Client: A tyrosine on a strand of my target offers a binder both its backbone and its ring. The protein is ribonuclease P protein component 4 from Methanosarcina barkeri.

Target sequence: MSRIARKQQKNLIQAIAIQRMWRLFELAKSEYAEHPDRSERYVQLIRNISMRNRMSIPREIKNRICKHCYAFLVPGNNARYRLKDGYIVVSCQRCGKEMRYPYKKLK

Starting minibinder, 63 residues: IIDIAGDMNAEDMANMLRLIASMADRTGDKRRYQNLAAIIFVIGSEKYPEYRSKYFALYLLVQ

Structure prediction before any mutation:
């Protein structure tokens, strides 16, 4: 297999992996209300895809996963996303831990 | 203390994205503000689906 063909195969594998992570994220969102246990399994699959392919989880998805207990975070339901003291503070109600992201205060 | 999902209307989401983009340009700390923008973009687009195109355009300014 030529160097160009190997690069093209790697790019395809990465695109498929990212596409699968996004599909699982949409499933986790749509099924949470009726089947929160399934949403948890979808998050585990996202993490597995990321680890197997040595790829970062997209930031949009990663910020909806608790960094401590890996719960699927639903703002206003099992998690609170607040602006406080120059931070975005994400509180996971499953494990009780917080993730803090600094920014400047809003006026 | 502001609850992003509970207290912010559609205009508040857009204004926050604009602030984040401005801060990214002024400070050069793109990674920090890309992460913050992702949080606002996802929550805002879920709560206000009719505004998703507007939020996406603002989100791209941080990228």
């Amino acid at each position: 297999m030529s160097r160009i063909a190997r690069k093209q195969q790697k790019n395809l594998i990465q695109a498929i992996a990212i596409q699968r992570m996004w599909r699982l994220f949409e499933l986790a969102k749509s099924e949470y209300a009726e089947h929160p246990d399934r949403s948890e399994r979808y998050v585990q699959l996202i993490r597995n895809i990321s680890m197997r392919n040595r790829m970062s989880i997209p930031r949009e998805i990663k910020n909806r996963i608790c960094k401590h207990c890996y719960a699927f975070l639903v703002p206003g339901n099992n998690a609170r996303y607040r602006l406080k003291d120059g931070y975005i503070v994400v509180s996971c109600q499953r494990c009780g831990k917080e993730m803090r992201y600094p920014y400047k205060k809003l006026k | 203390i502001i609850d992003i999902a509970g207290d912010m209307n559609a205009e508040d989401m857009a204004n926050m994205l604009r602030l984040i983009a401005s801060m990214a340009d002024r400070t050069g700390d793109k990674r920090r503000y890309q992460n913050l923008a992702a949080i606002i973009f996802v929550i805002g687009s879920e709560k206000y689906p009719e505004y998703r195109s507007k939020y996406f355009a603002l989100y791209l300014l941080v990228q």

Consultant: That is target Y81. The binder's opening loop pairs with its strand, while helix 2 lies against its ring. All structures and binding outcomes here are computed estimates, and none has been measured. Each round is compared with the parent sequence, the best design so far.

Client: True or false: with N35T and V42A, the binder no longer binds as well as the starting design.

Consultant: True, it is predicted to bind far less well. In helix 2, threonine keeps the backbone hydrogen bond to target N63 and touches Y101, but loses asparagine's other bond to N63. Alanine gives up valine's packing against target E60, and binder Y59 stops packing there too. Either substitution could be responsible, and neither is kept.

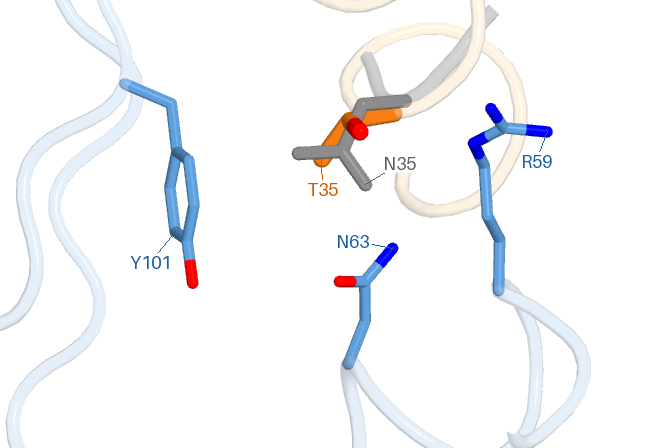
N35T beside target R59, N63 and Y101, with the old side chain gray, the new one orange and target residues blue. Only one of the repeated predictions is pictured each time, with dashes for its possible hydrogen bonds; some don't hold up in repeat predictions, and the text doesn't count them.

Client: Would I1E with L19Y leave it binding any differently?

Consultant: Yes, more strongly in the prediction. Glutamate in the opening loop forms salt bridges with target R82 and K84, where isoleucine only packs. In helix 1, tyrosine reaches target Y103 and K104, whereas leucine has no steady contact. Complementary charge and longer reach may both help. This becomes the parent sequence.

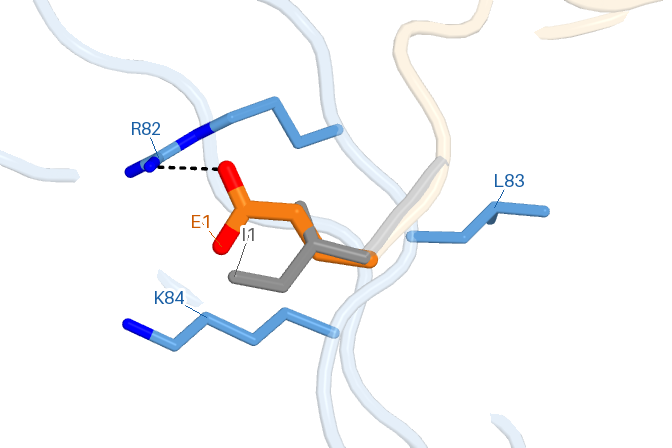
I1E beside target R82, L83 and K84.

Client: Would swapping the parent sequence for the D3Y variant improve our hit?

Consultant: No, it is a large predicted setback. The loop's aspartate only grazes target R80, Y81 and R82 in the parent, yet the variant cannot be placed reliably. Such light contacts don't explain the loss, though a small acid may suit those arginines better than a bulky ring.

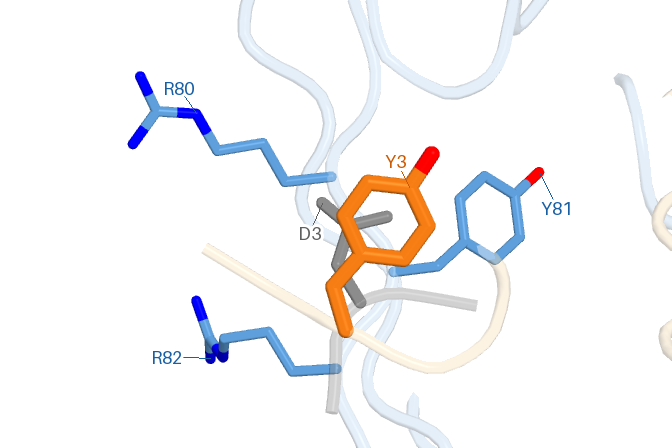
D3Y near target R80, Y81 and R82.

Client: Is I43K an upgrade for binding?

Consultant: No, it is modelled as a severe downgrade. This helix 2 isoleucine rests against target P75 and Y81, and with lysine no dependable arrangement emerges. Burying a charge against those rings is probably costly.

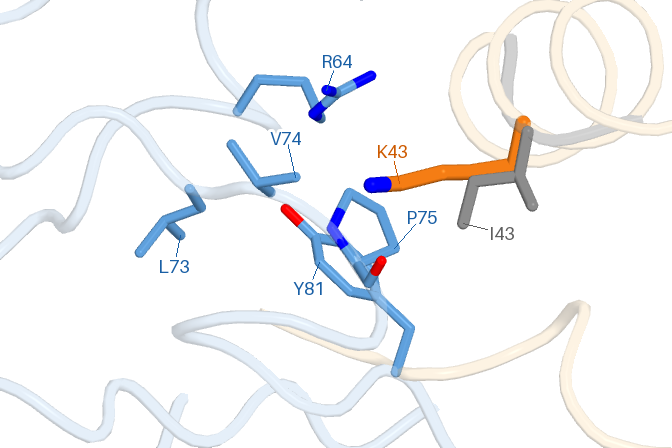
I43K laid onto the earlier design's pose, near target R64, P75 and Y81.

Client: True or false: L36A leaves the binder weaker than the parent sequence.

Consultant: False; it is predicted to bind better. Alanine in helix 2 keeps leucine's contacts with target I88 and Y103 but drops Y101. Binder I20, T27 and Y33 gain packing against target Y103, K105 and P102 respectively, although Y33 loses a hydrogen bond to the Y103 backbone. A smaller side chain may let its neighbours settle closer. L36A is carried forward.

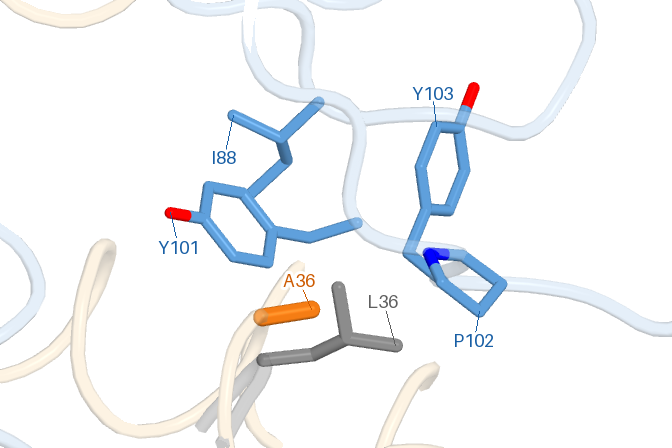
L36A among target I88, Y101, P102 and Y103.

Client: Would I4V make any difference to binding?

Consultant: No, essentially none is expected. Valine loses packing against target R82 and I88 but retains Y81 and L83, along with the backbone hydrogen bond to Y81. That seems enough for the loop, even with binder R31 now near the like charge of target R59. The parent stands.

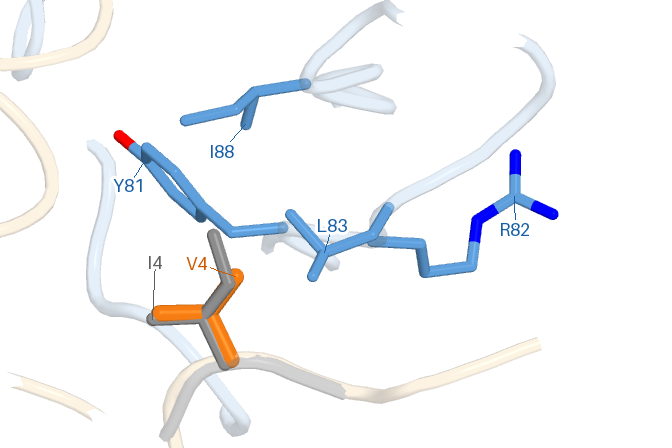
I4V beside target Y81, R82, L83 and I88.

Client: Would switching to M16Q with N35D improve our hit?

Consultant: No, it is computed to be a lateral change. Glutamine in helix 1 lies against target L83 and Y103, as methionine does. Aspartate preserves asparagine's hydrogen bonding to target N63 and trades a hydrogen bond with R59 for a salt bridge. Their similar shapes may preserve the fit, but neither is adopted.

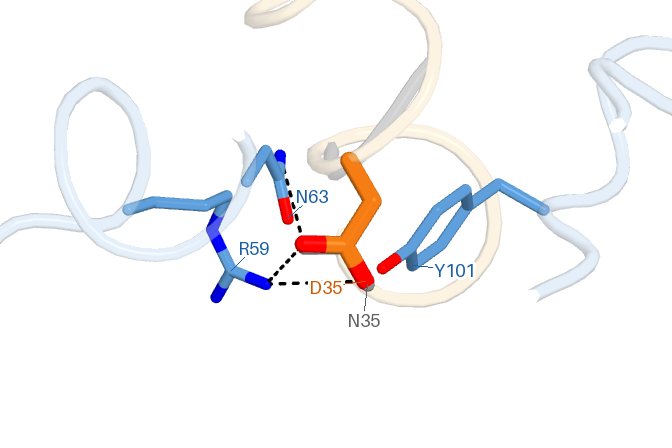
N35D beside target R59, N63 and Y101.

Client: Is M23D with A38M an upgrade over the parent sequence?

Consultant: No, it is a predicted downgrade. In helix 1, aspartate replaces packing against target K104 and K105 with a hydrogen bond to the K105 backbone. In helix 2, methionine meets target R59 and E60, as alanine does. Elsewhere, binder A5 loses its contact with P75, binder N35 its backbone bond to N63, and binder E46 its salt bridge to K29. This round alone cannot separate the two substitutions.

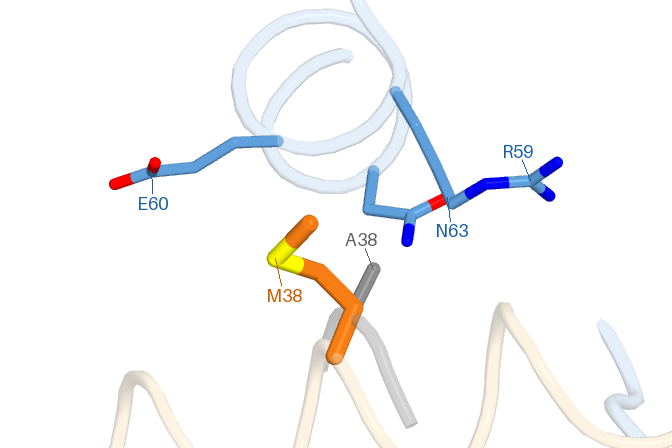
A38M beside target R59, E60 and N63.

Client: True or false: with Q34N, the binder no longer binds as well.

Consultant: False; it is expected to bind just as well. The shorter amide in helix 2 still touches target R59 but loses its hydrogen bond, suggesting that bond contributes little. The parent keeps Q34.

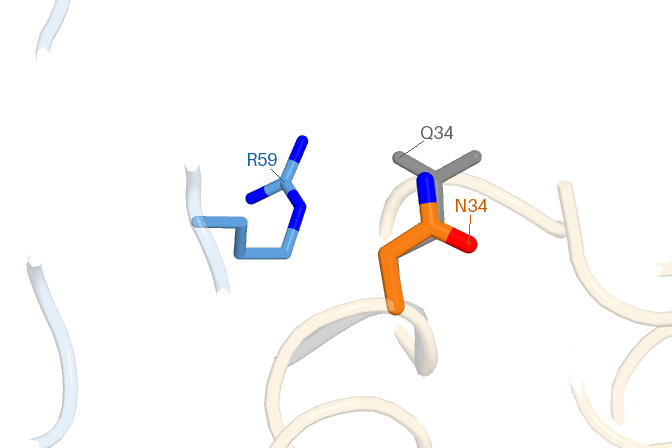
Q34N next to target R59.

Client: Would Y19K leave it binding any differently?

Consultant: No, predicted binding is essentially unchanged. Lysine gives up the ring's packing against target Y103 and K104 and finds no lasting partner, so that packing appears dispensable here. Y19 stays.

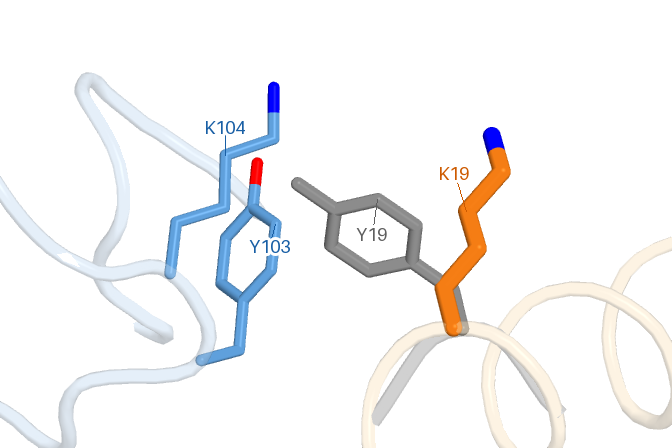
Y19K near target Y103 and K104.

Client: Would taking M23D alone improve our hit?

Consultant: No, the modelled change is lateral, so M23 stays. Aspartate again exchanges packing for a hydrogen bond to the target K105 backbone, and binder Y33 gains one too, perhaps offsetting packing lost by binder I4 and T27. This points to A38M as the liability in the earlier pair, possibly through crowding.

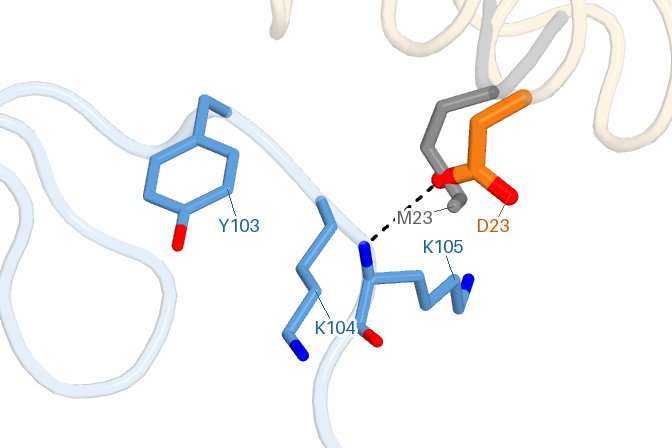
M23D beside target Y103, K104 and K105.

Client: Is M13F an upgrade?

Consultant: No, it is a sideways move in the prediction, and is not kept. Neither side chain at this helix 1 position makes steady contact with the target, which probably explains the indifference.

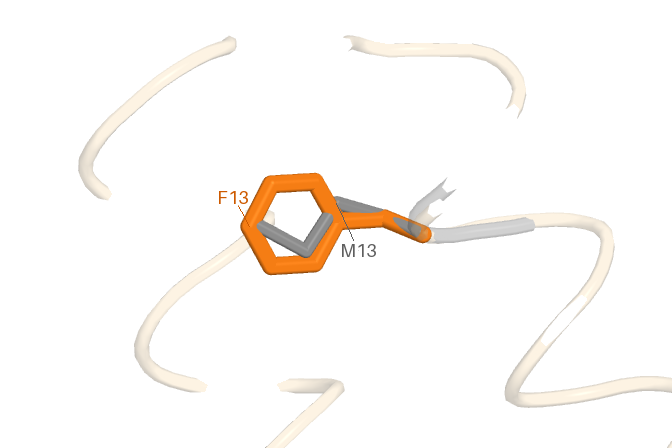
M13F, with no target residue close enough to be drawn.

Client: True or false: I40L weakens binding relative to the parent sequence.

Consultant: False; computed binding is about the same. Isoleucine in helix 2 sits against target I88, while leucine merely brushes it, and binder I4 loses contact with target R82. Neither contact seems decisive, and the parent is unchanged.

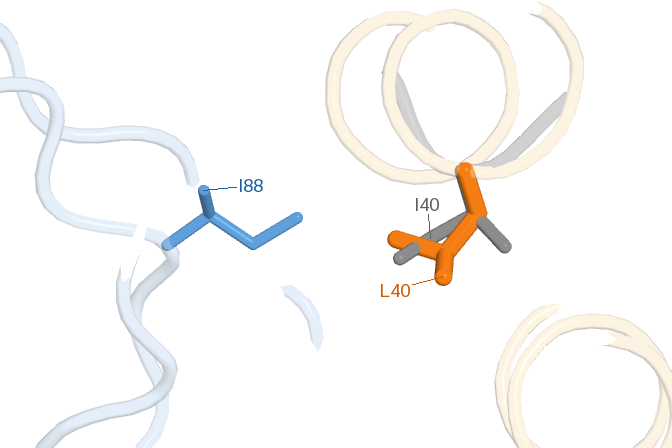
I40L next to target I88.

Client: Would E1Y with I2V change how it binds?

Consultant: No, its predicted strength hardly moves. Tyrosine lies along target R82 and K84 without glutamate's salt bridges, so ring packing may compensate for charge. Valine keeps isoleucine's packing and backbone hydrogen bond with target L83, a bond that needs no particular side chain. Neither is carried forward.

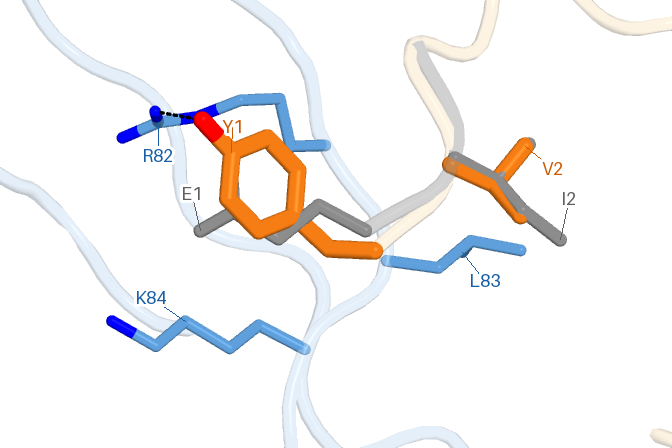
E1Y and I2V beside target R82, L83 and K84.

Client: Would swapping the parent sequence for the A36G variant be an improvement?

Consultant: No, it is predicted to be a lateral change. Alanine nestles against target I88 and Y103, whereas glycine only skims I88, Y101 and P102. Avoiding bulk here seems to matter more than direct contact. A36 remains.

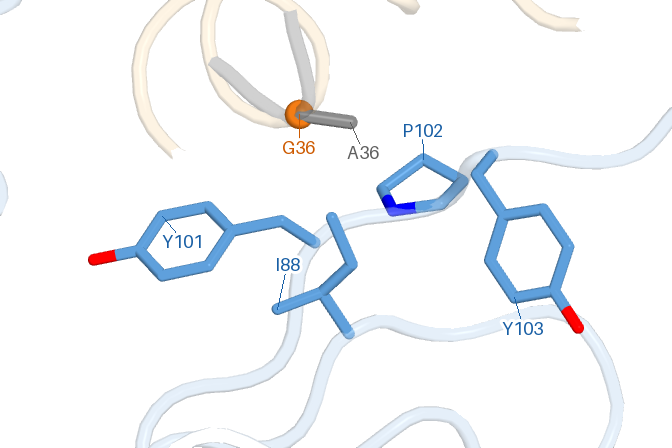
A36G among target I88, Y101, P102 and Y103.

Client: Is E1D with Y19L an upgrade?

Consultant: No, it is modelled as a sideways move. Aspartate keeps the salt bridge to target R82 but loses the one to K84, while leucine touches target Y103 but not K104. Binder I4 and T27 also shed some packing. Both substituted positions tolerate change in this parent, so the source of their earlier joint gain remains unclear.

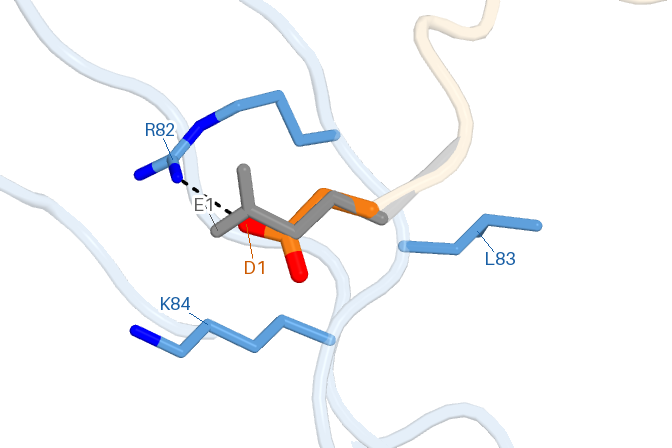
E1D beside target R82, L83 and K84.

Client: Which design comes out best overall?

Consultant: The one carrying I1E, L19Y and L36A. It is predicted to bind far better than the start, with a confidently modelled interface.

Its sequence: EIDIAGDMNAEDMANMLRYIASMADRTGDKRRYQNAAAIIFVIGSEKYPEYRSKYFALYLLVQ

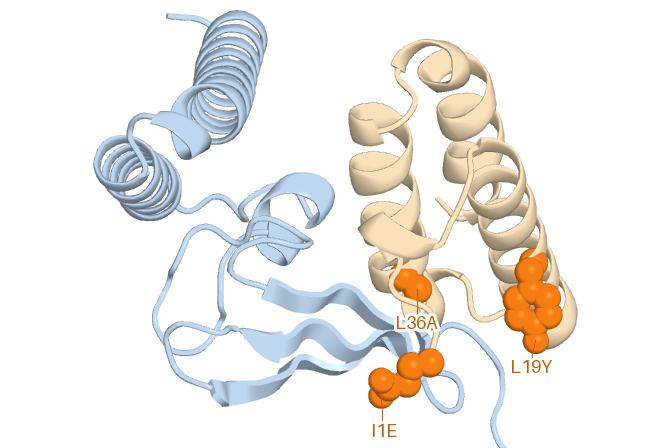
The whole final complex, with the target pale blue, the binder pale orange and side chains that differ from the start as orange spheres.

Client: What does this target want from a binder?

Consultant: The predictions favor an opening loop whose positions 2 and 4, isoleucine or valine, pair through their backbones with target L83 and Y81. Beside that strand's basic residues, they favor aspartate over tyrosine at binder position 3, while position 1 accepts either an acid or tyrosine.

In helix 2, they favor a small residue at 36 and hydrophobic I43 against target P75 and Y81. With less certainty, because the substitutions come in pairs, they favor asparagine or aspartate at 35 for bonding to target N63, alanine at 38 and valine at 42. Binder I39 packs among target Y81, I88 and Y101, and binder E46 bridges to target K29 and R64, though neither is varied. The helix 1 positions tried are forgiving.

The things to avoid are lysine at 43, tyrosine at 3, N35T together with V42A, and bulk at 36 or, probably, 38.